Tuning a nanobody against a bacterial MPN domain protein

The starting design was a nanobody of 118 residues, set against an MPN domain-containing protein from bacteria with all three of its CDR loops in contact. Every structure and outcome here was computed, and none was confirmed by experiment. Numbering is sequential along each chain, with no antibody scheme applied.

Target sequence: MVHSVLHHCFRMSCGASRSCIVKKDVSPLNSSQMKKQATYISDTPIKESSQAAGFLHEDLRALDHEESWVLFLNAANMPLTKKMITVGTIMSAPIDHRRIVKEALNCNATAIILFHNHPSGNPRPSTADIKETEKLRNACSLFDISLLDHIIVADKSYYSFAEESQNQF

Starting nanobody: QVQLVESGGGLVQPGGSLRLSCVDSRSGLTFYDMNWYRQAPGKERELVAALSNTGRTNYADSVKGRFTISRDNAKNTVYLQMRDLKPEDTAVYYCNLERMLSRGEGPWGQGTQVTVSS

Folding the sequences together gives this model.
């Protein structure tokens, strides 16, 4: 993907088409809006794990199976897009590092947050969760992509690896 | 509260070497940027070395080529390897962990004294 300040070539957010989210001023494209080529799924940067957990709470809390998702962010911690990466437990369907890195590069993400859910209602990480988290961090670091957190979602609670704590929603 | 424990300081002759350690047994290092600072008597605390979560390093000009920051995630330890020490390196050295997502910074330790003199 070619990235520039001006809208002269194909520049889009991670995995998304050429759509742009325009702020409250909804007039047709003008010169200032032509400089905002990225698509964001929120206008608010992620500054703590509770904000991140909210992005996938409803998507994950009630599943009867495990899924792994990634939230992609830019250098200002602005959420660019979210994508499901795998279906299944981390043991049976390991995190696809190649796909995560590919998607991050495609949307110019410099940071990611990993999510998965525990249908049991216990969000505490397993040994496999811990091991896979470190593997993903190492893989992303080769491309200067930061793993900001890993959040395990259960029905009414989540665990944040970065905070090393379980919290209620 | 979690506290960092620095160690490895001491008295050393000019040209000598020391390795400082900073340990936090209750926190993983996976989600932090790591920093070493120093403060000489009557001076402001200054950044000496930084190691990002992705492995990028940055050093103060005065220590480039002599100091190396590293980490051992299995031991939850950050190191500062200091070589070719000079009298102007005399200071209390502090480690600091800065959480990448949360704006709240990680803890500071009590520091470890490094004294370079004959």
């Amino acid at each position: 993907m070619v990235h520039s300040v001006l809208h002269h070539c194909f520049r889009m957010s991670c995995g998304a088409s050429r759509s742009c989210i325009v702020k409250k001023d909804v007039s047709p494209l003008n010169s200032s809006q032509m400089k905002k080529q990225a698509t964001y799924i929120s206008d608010t940067p992620i500054k703590e794990s509770s904000q991140a957990a909210g992005f996938l709470h409803e998507d994950l809390r009630a599943l009867d199976h495990e899924e792994s998702w990634v939230l992609f962010l830019n250098a200002a911690n602005m959420p660019l897009t979210k994508k499901m990466i795998t279906v299944g437990t981390i043991m049976s369907a390991p995190i696809d590092h190649r796909r995560i890195v590919k998607e991050a590069l495609n949307c110019n993400a410099t940071a990611i947050i990993l999510f998965h859910n525990h249908p049991s209602g216990n969000p505490r990480p397993s040994t496999a969760d811990i091991k896979e988290t470190e593997k993903l961090r190492n893989a992303c670091s080769l491309f200067d992509i930061s793993l900001l957190d890993h959040i395990i979602v259960a029905d009414k609670s989540y665990y944040s690896f970065a905070e090393e704590s379980q919290n209620q929603f | 509260q979690v506290q960092l424990v620095e160690s490895g300081g001491g008295l050393v002759q000019p040209g000598g070497s020391l390795r400082l350690s900073c340990v936090d047994s209750r926190s993983g290092l996976t989600f932090y940027d790591m920093n070493w600072y120093r403060q000489a008597p009557g001076k402001e605390r200054e950044l000496v070395a930084a190691l990002s979560n992705t492995g990028r390093t940055n050093y103060a000009d005065s220590v480039k080529g002599r100091f190396t920051i590293s980490r051992d995630n299995a031991k939850n330890t950050v190191y500062l390897q200091m070589r070719d020490l000079k009298p102007e390196d005399t200071a209390v050295y502090y480690c600091n962990l800065e959480r990448m997502l949360s704006r709240g910074e990680g803890p500071w330790g009590q520091g470890t004294q490094v004294t370079v003199s004959s």

In CDR1, Phe31 lay against the target's Leu147, Leu148, Asp149, Phe161 and Ala162, while Thr30 touched the helix carrying Glu134 and Arg137. CDR2 covered that helix and the following loop: the backbone of Asn53 hydrogen-bonded to the target's Arg137, and Arg56 formed a salt bridge with its Asp144. From CDR3, Met100 and Leu101 met the target's Leu148, with Leu101 also reaching the loop around Ile46. Each variant was built on the best design so far, called the reference, and compared with it.

The first variant combined G55D in CDR2 with R99K in CDR3, and it outperformed the starting design in silico. Gly55 had made no lasting contact, whereas Asp55 formed a salt bridge with the target's Arg137. Arg99 had only grazed the target's Ala162 and Glu163, but the shorter Lys99 paired with Glu163. Both new side chains met an opposite charge, so either could have supplied the gain. Both were carried forward.

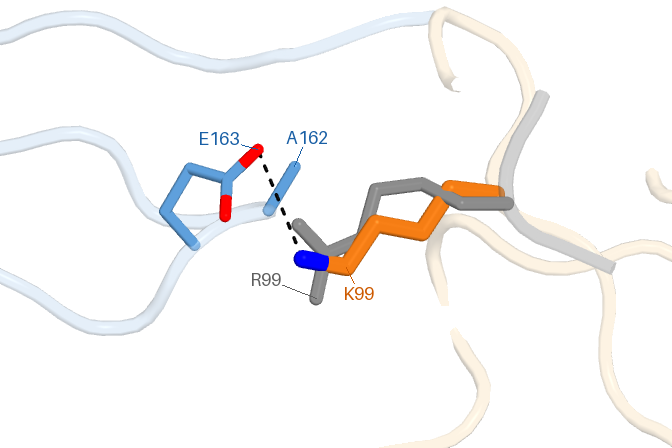
R99K near the target's Ala162 and Glu163, with the old side chain in gray, the new one in orange and target residues in blue. Each close-up shows one of several predicted models, with close polar atoms joined by dashes; the text goes by what most predictions agree on, which may be fewer bonds.

T30I and M100L came next, and together they were predicted to bind more tightly. Ile30 gave up threonine's hydrogen bond to the target's Glu134 but still rested against Arg137. Leu100 kept methionine's contact with the target's Leu148 and let go of Ser146, while the backbone of the binder's Ser27 gained a hydrogen bond to Glu164. Branched, nonpolar side chains may suit these spots, though the contacts offered no clear explanation. This became the reference.

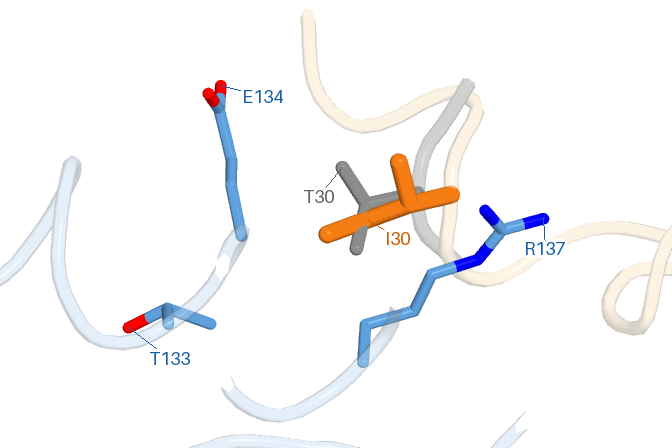
T30I beside the target's Thr133, Glu134 and Arg137.

The variant with I30W and N53W underperformed by a wide margin in silico. Trp30 leaned on the target's Glu134 instead of Arg137. Trp53 spread over Ser141, Ile145 and Ser146 but lost the hydrogen bond that asparagine had been making to Ser146. The salt bridge from the binder's Asp55 also disappeared, suggesting that the large rings disturbed the fit along the helix.

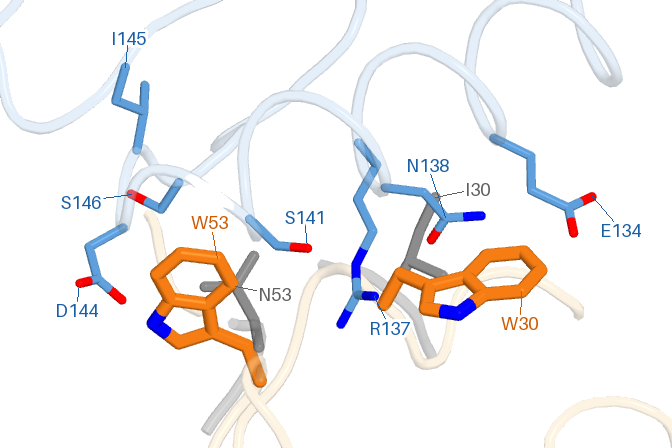
N53W and I30W with the target's Glu134, Arg137, Ser141, Ile145 and Ser146.

With N53Q and E98R, predicted binding was about unchanged, and the reference stayed. Gln53 kept the backbone bond to the target's Arg137, and its longer amide bonded to the backbone of Leu147 in place of Ser146, apparently an even trade. Position 98, in CDR3, made no stable contact with either charge.

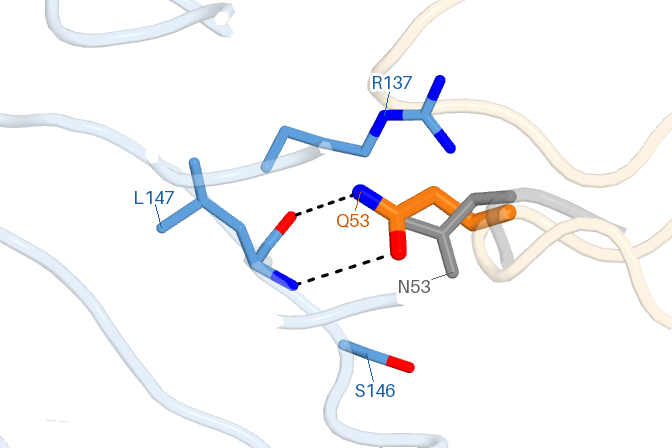
N53Q next to the target's Arg137, Ser146 and Leu147.

Pairing R26Y with D55I gave a variant predicted to bind more weakly. In CDR1, Tyr26 preserved arginine's hydrogen bond to the backbone of the target's Glu163 and added some packing there. Ile55 merely brushed Arg137 and Ser141, with no charge to sustain the salt bridge. That loss was the likelier cause, although removing a positive charge near the target's Glu163 could also have mattered.

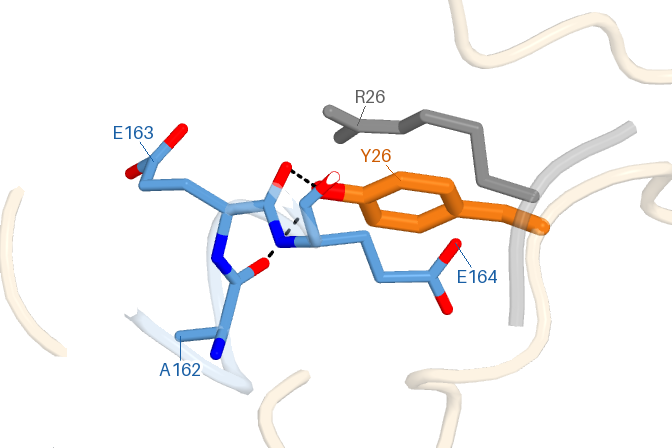
R26Y alongside the target's Ala162, Glu163 and Glu164.

F31L and G104S together outperformed the reference in silico. The smaller Leu31 held on to the target's Leu147, Asp149 and Phe161, released Leu148 and Ala162, and picked up Arg137. Position 104 in CDR3 stayed out of steady contact. The nanobody also shifted on the target, bringing Lys99 against Glu163 and Leu101 against Lys47, though its Asp24 came near the like-charged Glu164. Leucine may have allowed a better seating, but serine could have contributed by stiffening its loop. Both mutations were kept.

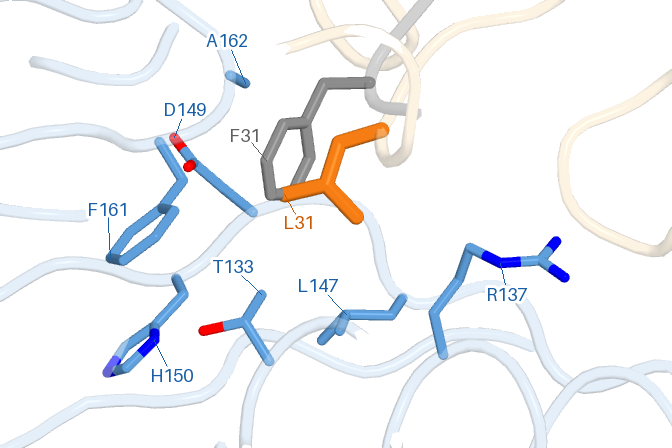
F31L among the target's Arg137, Leu147, Asp149, Phe161 and Ala162.

Weaker binding was predicted for the variant carrying N53G and N58H. By this stage Asn53 packed against the target's Arg137 and hydrogen-bonded to both Ser146 and the backbone of Leu147. Glycine retained only the backbone bond to Arg137. Since position 58 had no stable contact before or after, the missing amide was the more plausible culprit.

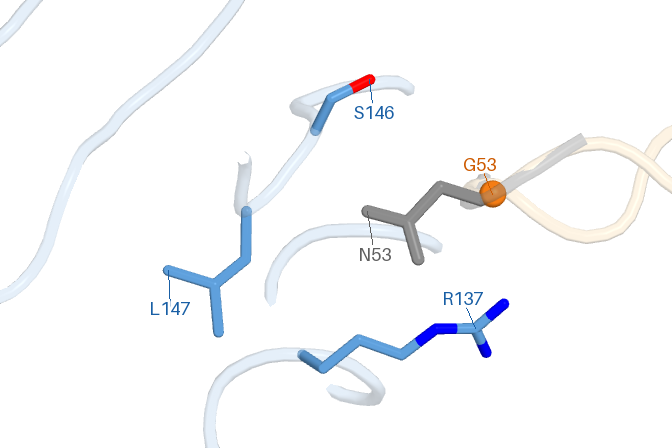
N53G with the target's Arg137, Ser146 and Leu147.

S52L and T54D, both in CDR2, underperformed in silico. Neither serine nor leucine at 52 engaged the target. Thr54 had nestled against the target's Ser141, Asp144, Ile145 and Ser146, whereas Asp54 hardly reached Ser141. The binder's Asn53 lost its side-chain hydrogen bonds and Asp55 its salt bridge. Repulsion from the target's Asp144 may have unsettled the loop, though the bulkier Leu52 could share the blame.

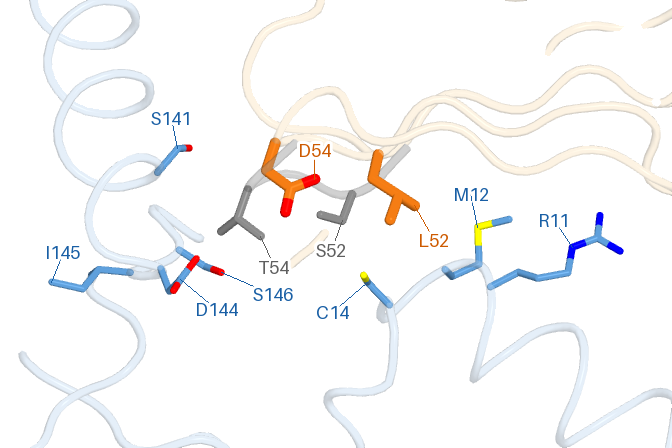
T54D and S52L, shown with target residues including Ser141, Asp144, Ile145 and Ser146.

A variant joining S52L to L101V was predicted to bind more weakly. Leu52 again made no steady contact, and Val101 touched the same target residues as leucine: Ile46, Lys47, Glu48 and Leu148. However, the binder's Ser102 lost its backbone-to-backbone hydrogen bond with Lys47, and Thr54 came off Ser141. Each loss lay near one of the mutations, so the cost could not be assigned.

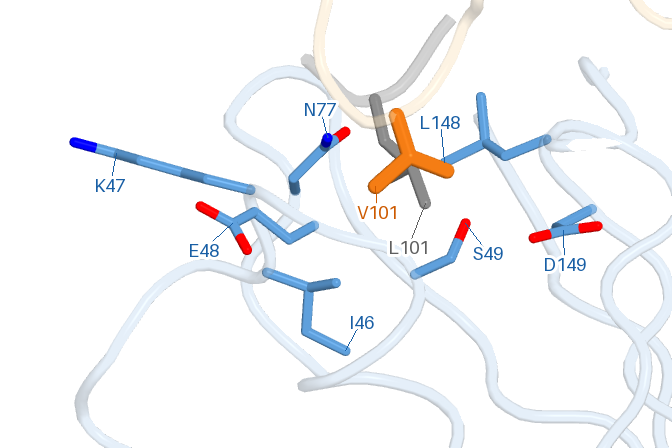
L101V facing the target's Ile46, Lys47, Glu48 and Leu148.

The combination of Y32L in CDR1 and S102R in CDR3 underperformed the reference in silico. Tyr32 had hydrogen-bonded to the backbone of the target's Ala162, while Leu32 found no lasting partner. Arg102 kept the backbone bond to the target's Lys47 without adding anything through its side chain, and neighboring Leu101 slipped off that lysine. Either change could have been responsible.

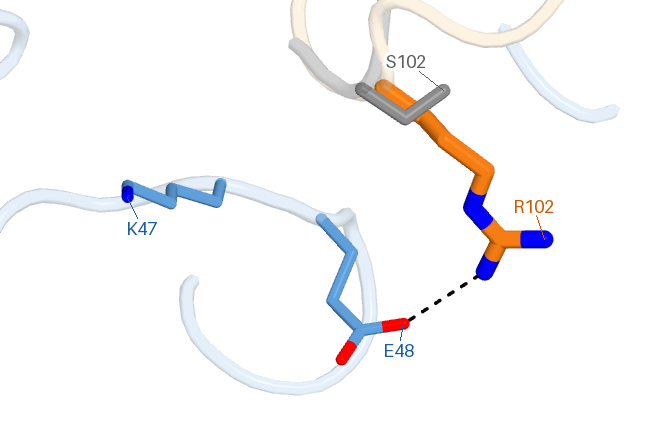
S102R by the target's Lys47 and Glu48.

Y32F, tested alone, was predicted to bind more tightly and became the reference. Removing the hydroxyl ended the hydrogen bond to the target's Ala162, and Phe32 had no steady contact of its own. New packing appeared elsewhere: the binder's Val2 on Glu164, Ile30 on Phe161 and Leu31 on Thr133. The benefit thus seemed indirect, perhaps because the ring supported CDR1 while no longer tethering it to Ala162. It also suggested that Y32L had suffered from something other than the lost bond, such as the missing ring or the accompanying S102R.

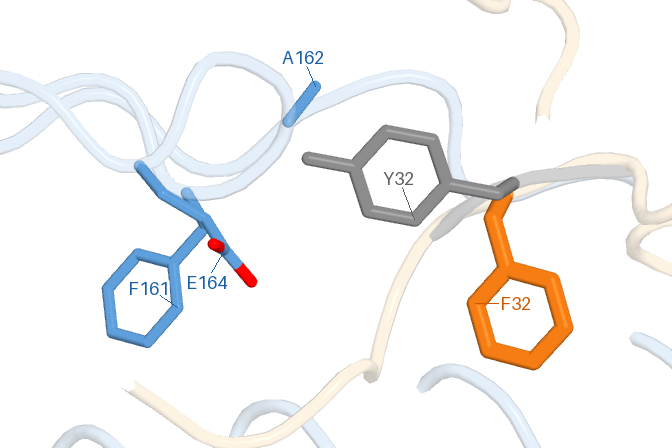
Y32F near the target's Phe161, Ala162 and Glu164.

For S27D with D55G, predicted binding was far weaker. Ser27 had hydrogen-bonded to the target's Glu164, but Asp27, sharing its negative charge, scarcely touched it. Gly55 gave up the salt bridge to Arg137, and the binder's Asn53 lost its bonds to Arg137 and Ser146. Polar anchors in both CDR1 and CDR2 had gone at once, which probably explained the size of the drop.

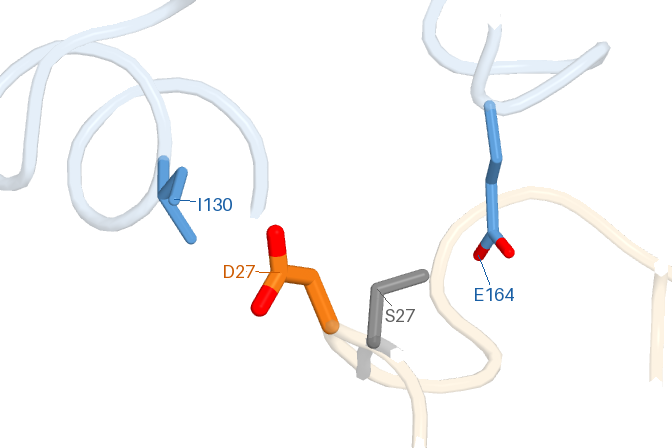
S27D with the target's Ile130 and Glu164.

N53V plus L101V fell far below the reference in silico. Val53 kept the backbone bond to the target's Arg137 and packed against Arg137 and Ser146, but it had no amide to bond with Ser146 or Leu147. Val101 once more retained leucine's partners, while the binder's Ile30 left Phe161. Together with the glycine and tryptophan variants, this hinted that packing at 53 could not replace the amide, although valine at 101 may have added to the cost.

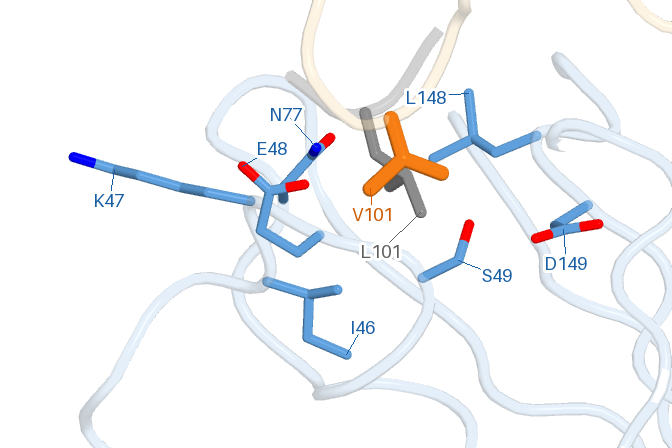
L101V amid the target's Ile46, Lys47, Glu48 and Leu148.

The variant bearing T54P and L100F underperformed severely in silico, and no reliable placement on the target emerged. Thr54 had rested on the target's Ser141, Asp144 and Ser146, and Leu100 on Leu148. Proline restricts the backbone and phenylalanine needs more room, but there were no dependable new contacts to test either explanation.

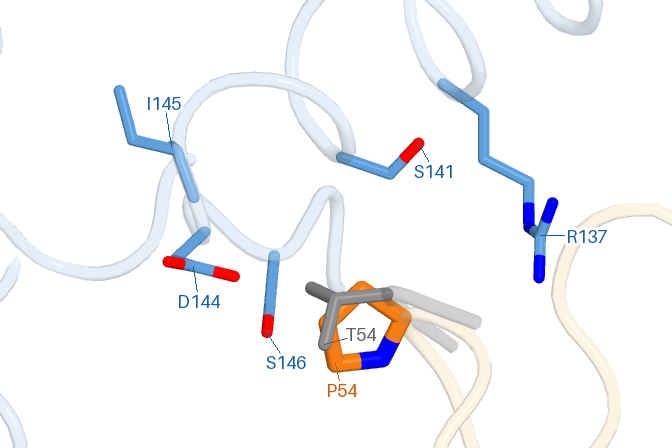
T54P with the target's Ser141, Asp144 and Ser146.

Introducing L31F and E98K weakened predicted binding. The restored Phe31 regained the target's Leu148, Phe161 and Ala162 but left Arg137, and the binder's Ile30 lost its hold on Phe161. Lys98 made no stable contact. As a positive charge at 98 had seemed harmless earlier, the ring was the stronger suspect, even though it touched more of the target than leucine did.

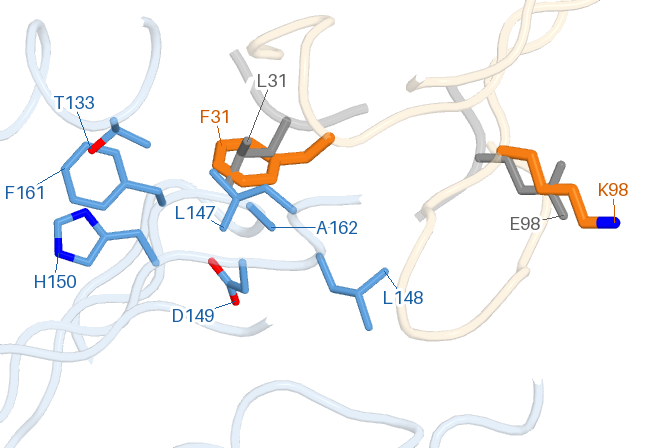
L31F and E98K, shown with the target's Thr133, Leu147, Leu148, Asp149, Phe161 and Ala162.

D55G and L100M, each a return to the starting residue, were together predicted to bind much more weakly. Met100 packed on the target's Leu148 just as leucine had. Gly55 forfeited the salt bridge, and the binder's Asn53 again lost its bonds to Arg137 and Ser146. The same losses had followed D55G before, suggesting that Asp55 helped hold the surrounding loop in place.

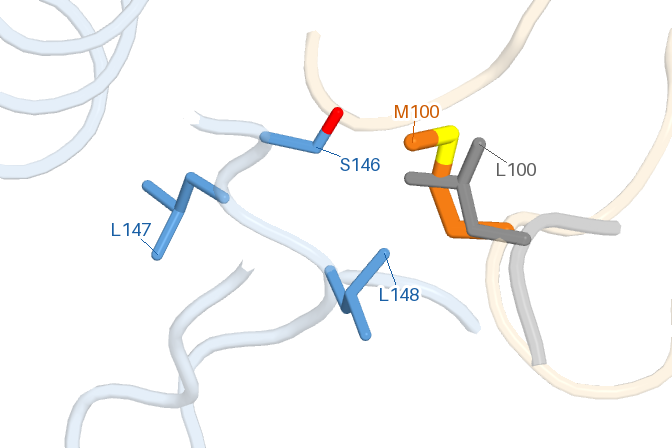
L100M against the target's Ser146, Leu147 and Leu148.

With L31Y and R56W, the design underperformed heavily in silico. Tyr31 lay much as phenylalanine had, reaching the target's Leu148, Phe161 and Ala162 while leaving Thr133 and Arg137. Trp56 replaced arginine's salt bridge to the target's Asp144 with a hydrogen bond. An ill-suited ring at 31 and a lost charge pair were both plausible contributors.

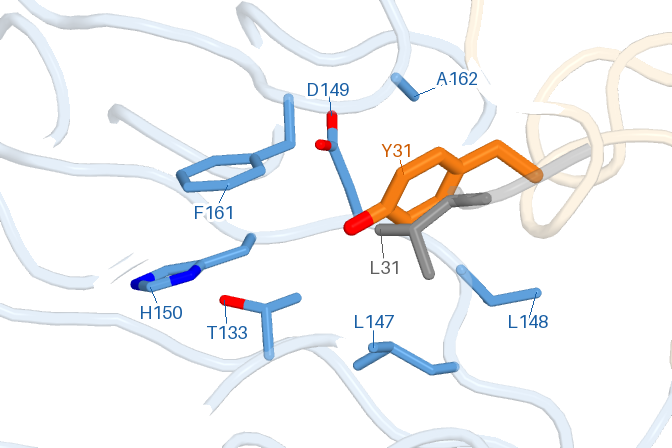
L31Y among the target's Thr133, Leu147, Asp149, Phe161 and Ala162.

The single mutation L101E was predicted to bind far more weakly. Leucine had packed against the target's Ile46, Lys47, Glu48 and Leu148. Glutamate stayed on Glu48 but left the others, hydrogen-bonding to Ser49 and sitting close to the negatively charged Asp149. The new bonds apparently could not repay the lost nonpolar packing and the repulsion.

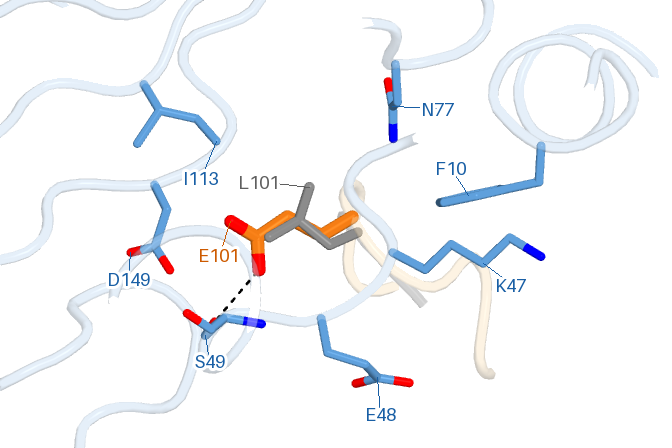
L101E near the target's Lys47, Glu48, Ser49 and Asp149.

The best design overall was the reference established by Y32F, carrying T30I, F31L, Y32F, G55D, R99K, M100L and G104S. It far outperformed the starting nanobody in silico, and its interface was predicted with confidence.

Final nanobody: QVQLVESGGGLVQPGGSLRLSCVDSRSGLILFDMNWYRQAPGKERELVAALSNTDRTNYADSVKGRFTISRDNAKNTVYLQMRDLKPEDTAVYYCNLEKLLSRSEGPWGQGTQVTVSS

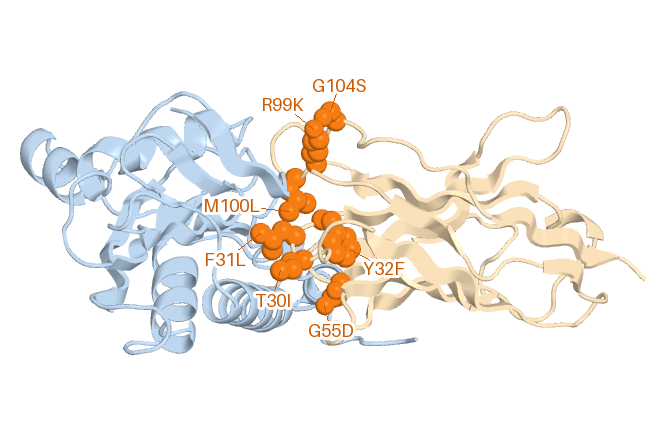
The whole final complex, with the target in pale blue, the nanobody in pale orange and side chains that differ from the start as orange spheres.

Against this target, the predictions favored complementary charges combined with modestly sized nonpolar side chains, though most mutations were tested in pairs. The favored charges were the binder's Asp55 opposite the target's Arg137, Arg56 opposite Asp144 and Lys99 opposite Glu163, with Asp55 the best supported. CDR2 did best with an amide at 53, asparagine or glutamine, to bond with the target's Ser146 or Leu147, and a small, neutral threonine at 54. Packing came from the binder's Ile30 and Leu31, between the helix and the target's Leu147 and Phe161, and from Leu100 and Leu101 around Leu148 and Ile46. Phenylalanine at 32 helped without steady contact of its own.

The predictions argued against aromatic rings at binder positions 30, 31, 53, 56 and 100, proline at 54, and shortening Leu101 to valine. They also disfavored acidic side chains at 27, 54 and especially 101, which faced the target's Glu164, Asp144 and Asp149.